Designing a minibinder against a Bacillaceae DUF2442 domain-containing protein

How does a small helical protein hold on to a surface that is partly oily and partly charged? This site, on a DUF2442 domain-containing protein from Bacillaceae, mixes aromatic and aliphatic side chains with acids and bases. Burying the former is generally rewarded, while burying the latter costs energy unless they find partners. Every structure and outcome here is a computed prediction, with nothing measured in an assay.

The target sequence: MKITAVFACRTFKLIMEVNHVEYWLLDMKEFLRNDEGKFSELRDDVNTILSLRISEISGTLVWSNGVNFDTAVLVENSMNVDFLLGRDK

The starting binder, 81 residues long: MKISEKELKKYLKKIIDKVFEQTKDPKQYFLAILANLVEFLMSVDSFEKILAFELFDKLEKIKNVAGNKKEFRDELKKQLE

The two are predicted to dock like this:
């Protein structure tokens, strides 16, 4: 499982492209609703959420405040965009 | 709120204009358009799923068009005809 592209919205949602063909939506406000510290910045600070990139070293998502997550954790908490839009694979 | 095909196409054109203005890397155009489209569709009460499916399918066909804004715009125009 590999995140191949990402886009962060100012509304604290992420779109992740997985394995070049799958698209997943993650709502950071919901995903991190009970988190504190640097994690809470990803649901509350627009400049931090927009700093999103894919690490060339680890292949995981990272933000300017140093937070990252396991890819599987992110996808497990995401909605498949194909399913949301009614596309049946 | 229910959204019609005409309204959806109107919003899609606005999303595309916004992405072309705000996104510097043409490799990000597809994903930026998709993100804005999905966010819009999640904000409405209902939409014609077949229309959203057809739009996403058309966008997906051009997701690997890189190079420059003109190439992406030309291919997008072709698919949305």
């Amino acid at each position: 499982m590999k995140i191949t592209a990402v886009f962060a919205c100012r509304t604290f949602k992420l779109i992740m492209e997985v394995n070049h063909v799958e698209y997943w939506l993650l709502d950071m406000k919901e995903f991190l609703r009970n988190d504190e510290g640097k994690f809470s910045e990803l649901r509350d600070d627009v400049n931090t959420i927009l700093s999103l990139r894919i690490s060339e070293i680890s292949g995981t998502l990272v933000w300017s405040n140093g937070v990252n997550f396991d890819t599987a954790v992110l996808v497990e908490n995401s909605m498949n965009v194909d399913f949301l839009l009614g596309r049946d694979k | 709120m229910k959204i019609s095909e005409k309204e959806l196409k109107k919003y899609l054109k606005k999303i595309i204009d916004k992405v072309f203005e705000q996104t510097k890397d043409p490799k990000q155009y597809f994903l930026a358009i998709l993100a804005n489209l999905v966010e819009f569709l999640m904000s409405v009460d209902s939409f014609e799923k077949i229309l959203a499916f057809e739009l996403f399918d058309k966008l997906e066909k051009i997701k690997n068009v890189a190079g420059n804004k003109k190439e992406f715009r030309d291919e997008l125009k072709k698919q949305l005809e």

The binder's helix 2 lies across the target's strands, around F7, I15 and Y23, and its helix 3 reaches the target's L85 and R87. All edits are in the binder. Each mutant is compared with the parent, meaning the best design so far, and only a mutant that improves on it passes its edits on.

Does A32L/F56R weaken or strengthen the binder's association with the target?

Result: It is predicted to weaken it. In helix 2, leucine touches target F7 as alanine did. In helix 3, arginine keeps the phenylalanine's contacts with target Y23 and L85 and pairs with D82, but leaves R87, as does binder E60. A positive charge near R87 may be unwelcome, though the edits cannot be judged separately.

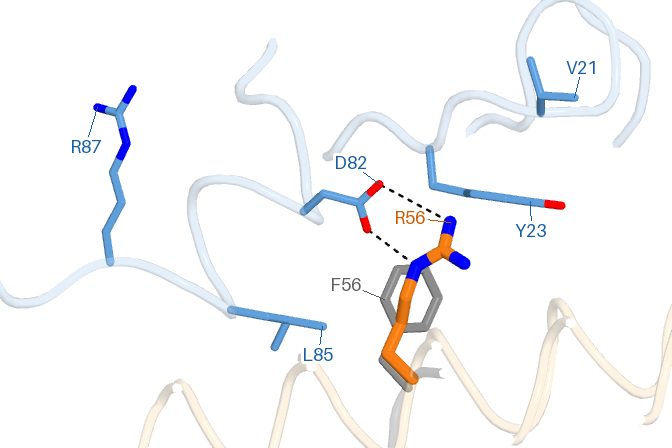
F56R with target Y23, D82, L85 and R87; in all close-ups the old side chain is gray, the new one orange and the target's residues blue. Only one of the repeated predictions is pictured each time, with dashes for its possible hydrogen bonds; some don't hold up in repeat predictions, and the text doesn't count them.

Tell me, does F30M/L34K/E39K compromise binding?

Result: Yes, predicted binding suffers. All three sit in helix 2, where F30 and L34 rested on target Y23 and E39 hydrogen-bonded to target T11. The binder now docks differently, with M30 free, K34 grazing target I15 and K39 against Y23 and L85. Two new positive charges on this face plausibly disfavor the original fit.

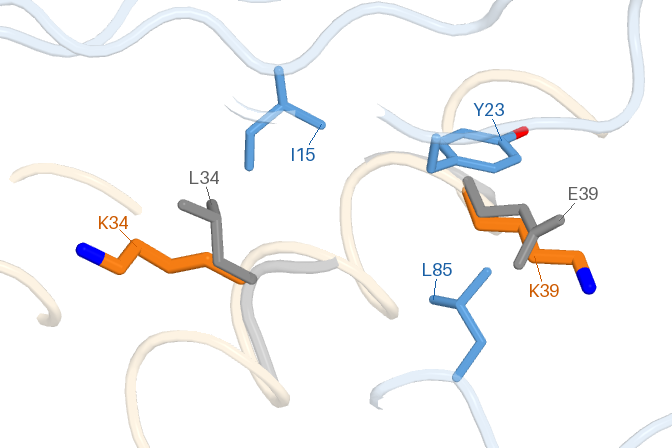
E39K and L34K with target I15, Y23 and L85, the old binder laid onto the new pose.

Is E60Y harmful or helpful to the complex?

Result: Neither; it is predicted to be roughly neutral. This helix 3 position trades a salt bridge with target R87 for packing on target Y23, which binder F56 stops touching. The gains and losses seem to cancel, and the parent keeps E60.

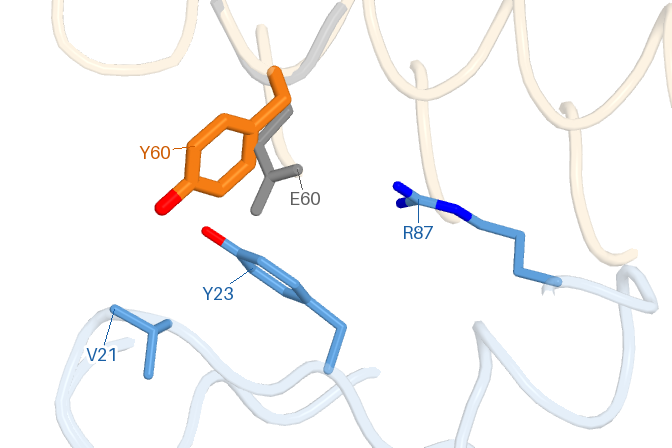
E60Y with target V21, Y23 and R87.

Does F30I/F47L/K63W make this a weaker binder?

Result: Yes, far weaker by prediction. In the parent, F30 meets target Y23, F47 in a loop brushes L84, and K63 in helix 3 hydrogen-bonds to Y23 and the H20 backbone. Tryptophan is a poor substitute for a flexible amine, but the mutant has no reliable docking arrangement from which to assign blame.

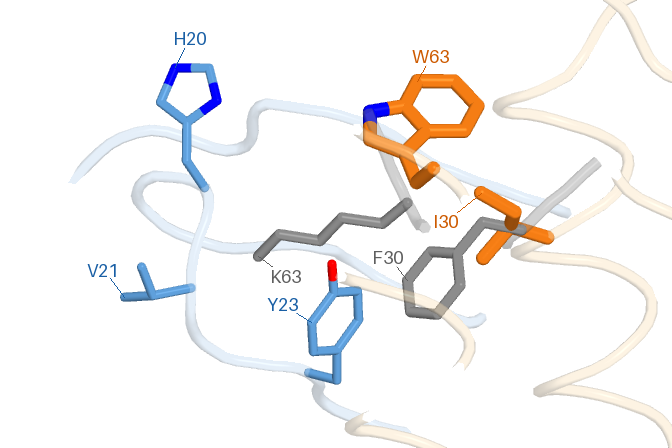
K63W and F30I with target H20, V21 and Y23.

Is F56T/E60W likely to strengthen binding?

Result: No, it is expected to weaken it. Threonine gives up target Y23 and R87, staying on L85 and reaching L84, whose backbone it hydrogen-bonds. Tryptophan replaces the R87 salt bridge with packing on Y23 and R87, and binder K63 loses its hydrogen bonds. The new contacts along helix 3 apparently do not repay the old.

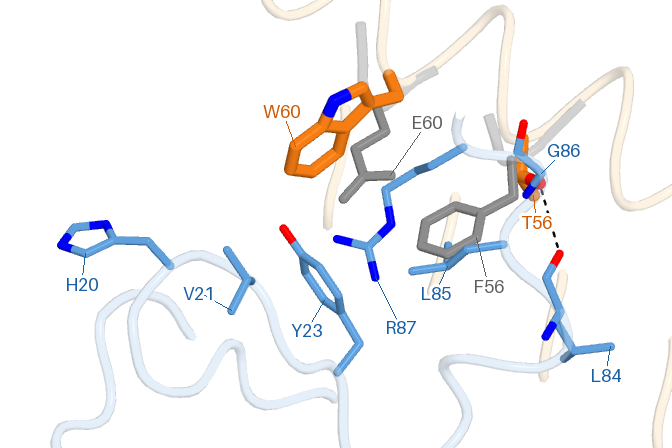
F56T and E60W with target Y23, L84, L85 and R87.

Gain, loss or no change from A35L?

Result: A predicted gain. Alanine in the middle of helix 2 touched target F7 and I15, and leucine extends that reach to C9 and L14. Binder L34 also picks up target I15 and L85. The larger nonpolar side chain probably fills space that a methyl group left empty, and A35L joins the parent.

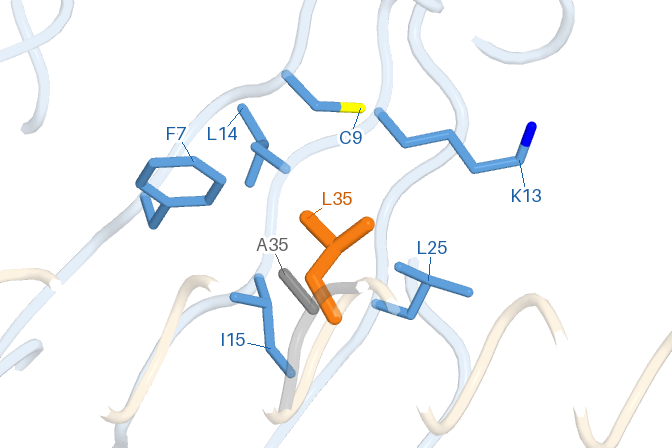
A35L with target F7, C9, L14 and I15.

Does A32G weaken or strengthen the association?

Result: It weakens it in the prediction. The alanine's methyl group lay against target F7, which glycine hardly reaches, and binder K49 loses a hydrogen bond to the target's F83 backbone. Glycine also tends to loosen helices, so both packing and rigidity may suffer.

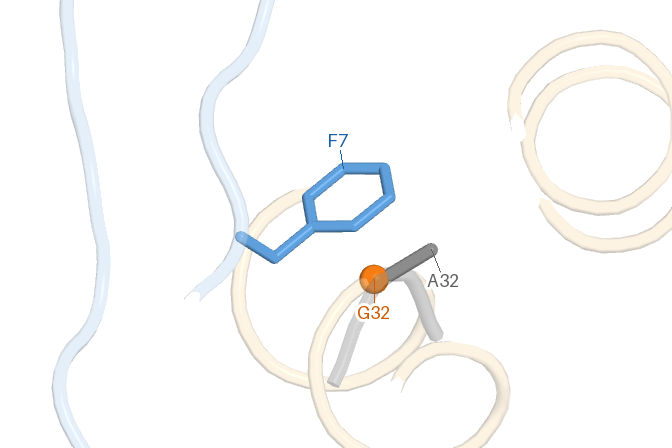
A32G with target F7.

Tell me whether F56M compromises binding.

Result: Yes, modelled binding is compromised. The phenylalanine spanned target Y23, L85 and R87, whereas methionine here finds only L84. On helix 2, binder V38 leaves target V81, and M42 leaves L25 and L84. In this parent, exchanging the ring for a flexible chain seems to unsettle the packing of both helices.

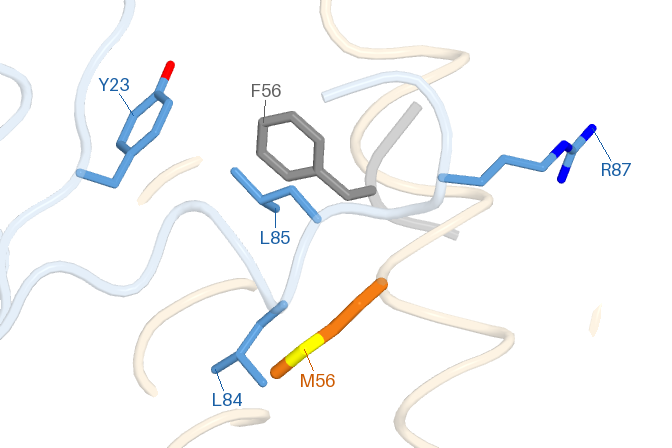
F56M with target Y23, L84, L85 and R87.

Is L12F/P26L/L35K harmful or helpful?

Result: Very harmful, as computed, and no convincing complex emerges. Binder L12 in helix 1 and P26 in helix 2 had no lasting hold on the target, while L35 nestled among target F7, C9, L14 and I15. Putting a charge in that oily patch is the natural suspect, although the other edits could disturb the fold.

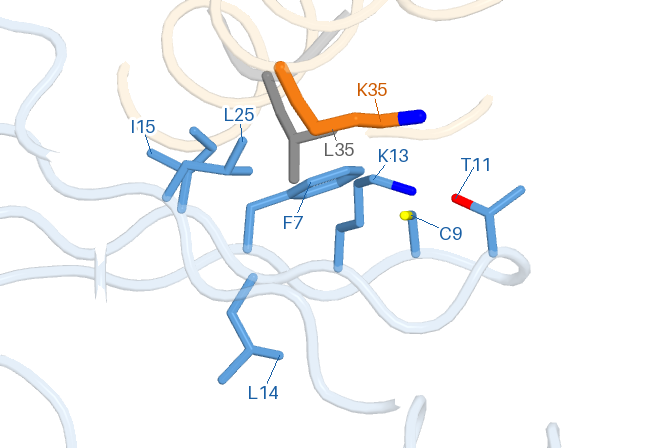
L35K with target F7, C9, L14 and I15.

Does E39K/F47M make the binder weaker?

Result: Yes, it is predicted to be weaker. In this parent, E39 pairs with target K13 and F47 leans on L84. The mutant adopts another pose, with K39 against target Y23 and L85 and M47 out of contact. Both mutants carrying E39K have moved, which suggests repulsion from K13, though neither tests it alone.

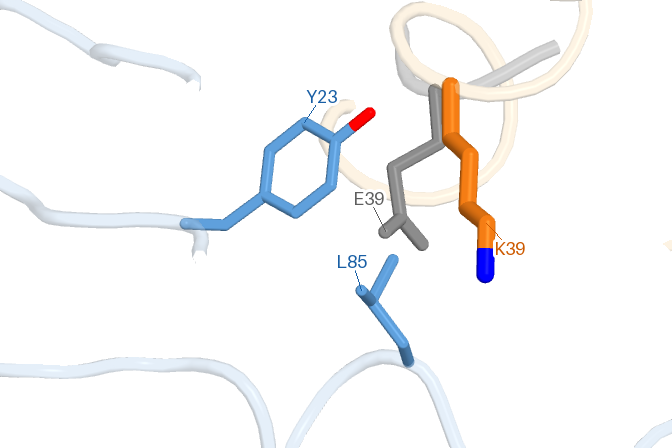
E39K with target Y23 and L85, the old binder laid onto the new pose.

Is V38I/A52V likely to strengthen binding?

Result: No, the prediction is about neutral. Isoleucine in helix 2 meets target V81 just as valine did, and valine in helix 3 settles on target L85, which alanine only skimmed. The extra bulk seems to fit without adding much, and neither edit is carried forward.

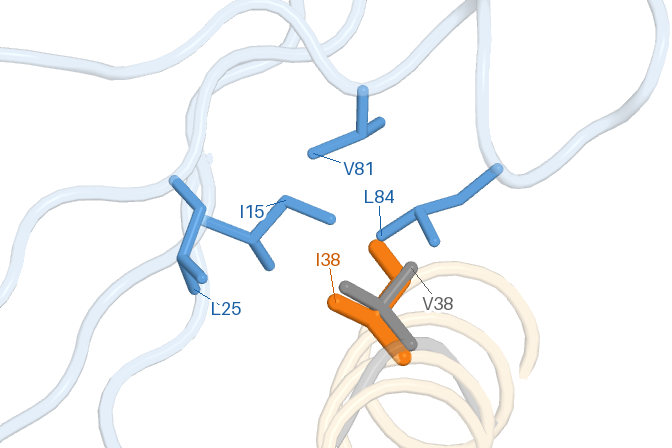
V38I with target I15, L25, V81 and L84.

Gain, loss or no change from F47N?

Result: Essentially no predicted change. The polar asparagine abandons the ring's contact with target L84. Elsewhere, binder K27 gains target A5 and E17 while Q28 lets go of V6 and F7. This loop contact appears dispensable, but the parent retains F47.

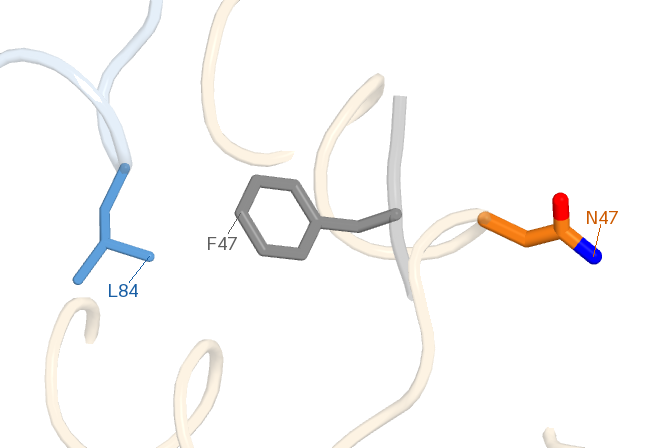
F47N with target L84.

Does A32E/F56A weaken or strengthen the association?

Result: It is predicted to weaken it greatly. Glutamate still touches target F7, but sets a charge beside a nonpolar ring. Alanine reaches only target L84, leaving the phenylalanine's place at Y23, L85 and R87. Either an ill-placed charge or the lost bulk could account for the drop.

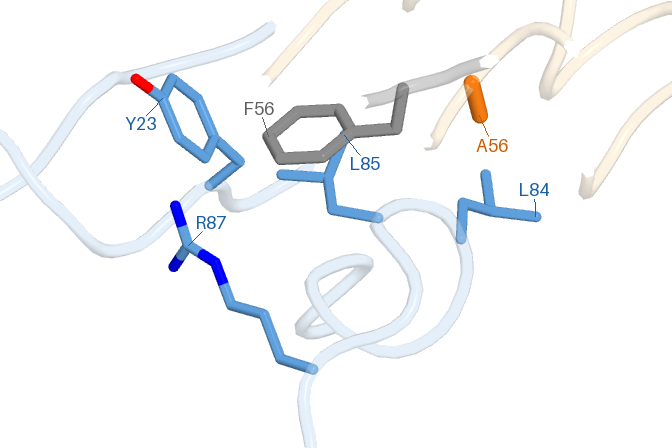
F56A with target Y23, L84, L85 and R87.

Tell me if L31A/K49D/K63H compromises binding.

Result: Yes, severely in the prediction, which settles on no dependable pose. L31 in helix 2 covered target A5, V6, F7, I15 and Y23, while K49 and K63 in helix 3 paired with target D88 and E17. The mutant shrinks a central hydrophobic residue and removes both positive charges, so the causes cannot be separated.

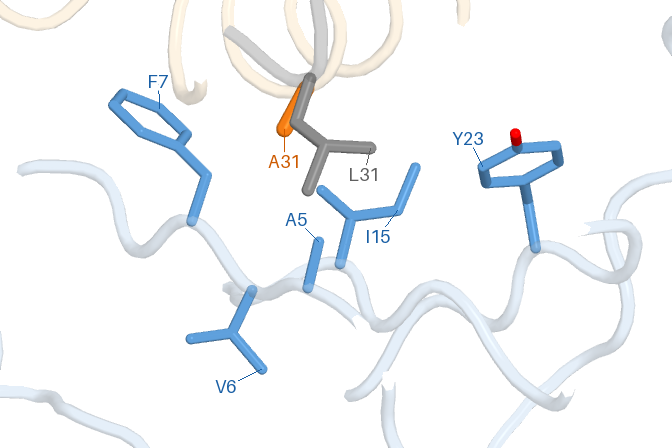
L31A with target A5, V6, F7, I15 and Y23, the mutant laid onto the parent's pose.

Is F53S/F56M harmful or helpful?

Result: Helpful, by prediction. In helix 3, F53 lay on target G86 and R87, and serine keeps only G86. Methionine now covers target Y23, L85 and R87 and adds a backbone hydrogen bond to R87. Since F56M alone did worse in the same parent, the serine makes the difference, perhaps by leaving room for the helix to settle. Both edits enter the parent.

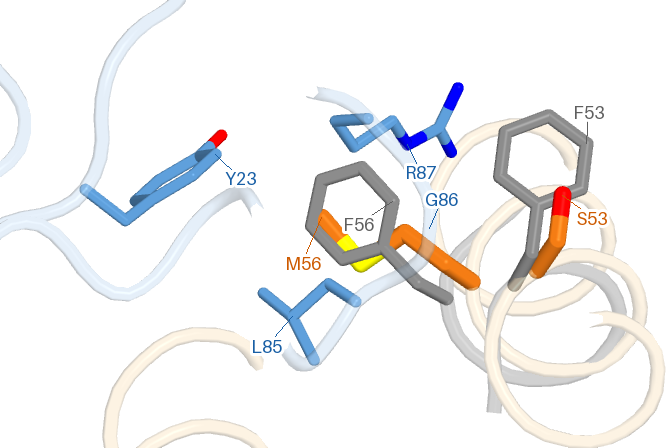
F56M and F53S with target Y23, L85, G86 and R87.

Does S53A make this a weaker binder?

Result: Yes, much weaker in the model. Serine sat against target G86, whereas alanine only skims the stretch from F83 to G86. Binder V38 loses target L85, and K27 loses A5 and E17. Only a hydroxyl has gone, so smallness is evidently not enough, and polarity beside the target's loop may matter.

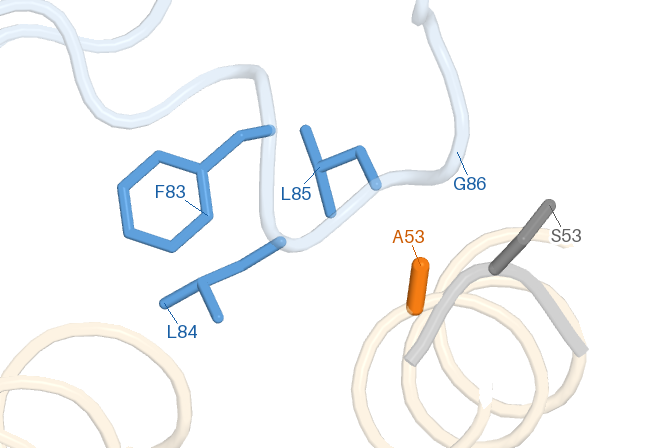
S53A with target F83, L84, L85 and G86.

Is K24E/A32G/K49I likely to strengthen binding?

Result: No, it is expected to weaken it sharply. Position 24, in a loop, stays clear of the target, and glycine again slips from target F7. Isoleucine at 49 merely brushes target F83, without the lysine's charge near D88. A32G was unfavorable alone in an earlier parent and probably contributes, but the contacts do not explain so large a loss.

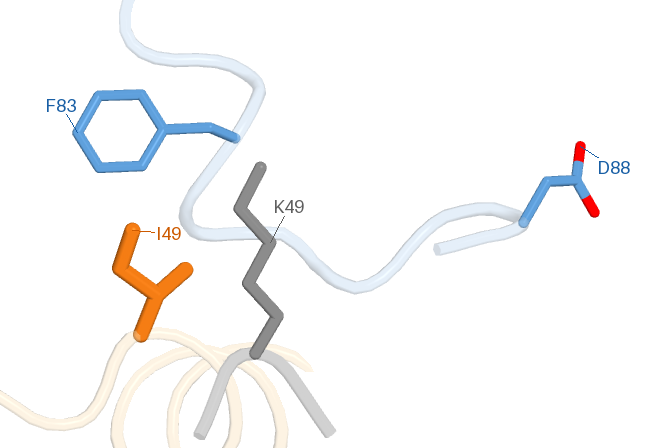
K49I with target F83 and D88.

Gain, loss or no change from A52V/L55Y/V65S?

Result: A computed gain. All three lie in helix 3, where valine rests on target L85 as alanine does in this parent, and positions 55 and 65 have no persistent target contact before or after. The contacts do not explain the improvement, and A52V was previously part of a neutral pair, so no single edit earns the credit. All three are carried forward.

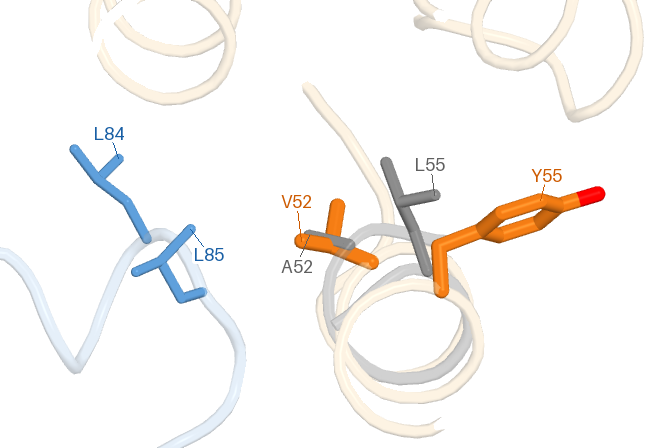
A52V and L55Y with target L84 and L85.

Does L37I/M42F/S53D weaken or strengthen the association?

Result: It weakens it greatly, as predicted. In helix 2, isoleucine loses the leucine's hold on target L85, and phenylalanine keeps the methionine's M79 but not L84. In this parent S53 hydrogen-bonds to target R87, and aspartate fails to take over despite its complementary charge. Altered shape at any of these positions may be responsible.

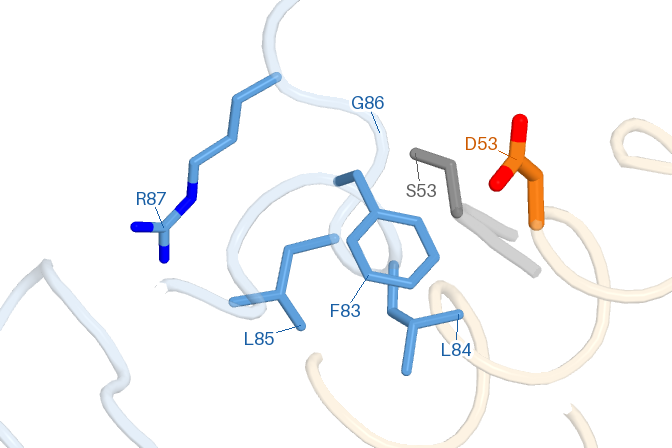
S53D with target F83, L84, L85, G86 and R87.

The best design carries A35L/A52V/F53S/L55Y/F56M/V65S. It is predicted to bind far better than the starting design, with a confidently modelled interface.

Its sequence: MKISEKELKKYLKKIIDKVFEQTKDPKQYFLAILLNLVEFLMSVDSFEKILVSEYMDKLEKIKNSAGNKKEFRDELKKQLE

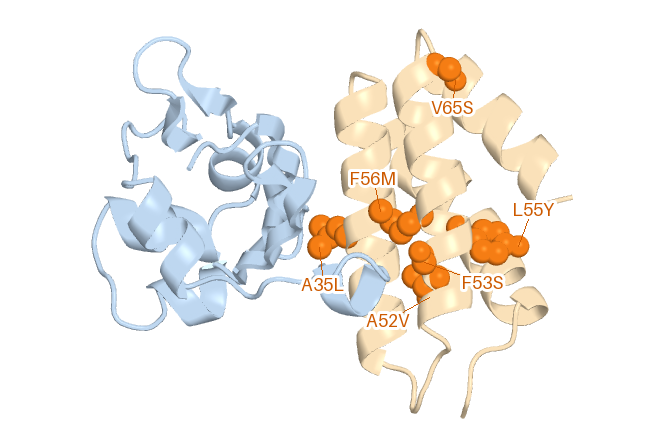
The whole final complex, with the target pale blue, the binder pale orange and the side chains that differ from the start as orange spheres.

What, then, does this target want? The predictions favor a hydrophobic face on the binder's helix 2, with L31, A32 and L35 around target F7, and F30 and L34 on target Y23. Leucine at 35 and alanine rather than glycine at 32 have the most direct support. Binder L37, V38, L41, M42 and V52 extend the nonpolar surface over target M79, V81, L84 and L85. On helix 3, the predictions favor a small polar serine at 53 together with methionine at 56, both engaging target R87.

Around this core, the favored design matches charges: binder E39 with target K13, K27 and K63 with E17, K49 with D88, and D57 and E60 with R87. Binder E60 and F47 each tolerate a replacement. The predictions argue against glycine at 32, alanine at 53, and methionine at 56 while 53 remains phenylalanine. Less certainly, because these edits came with others, they discourage charges in the hydrophobic face, lysine at 39, and small side chains at 31 or 56.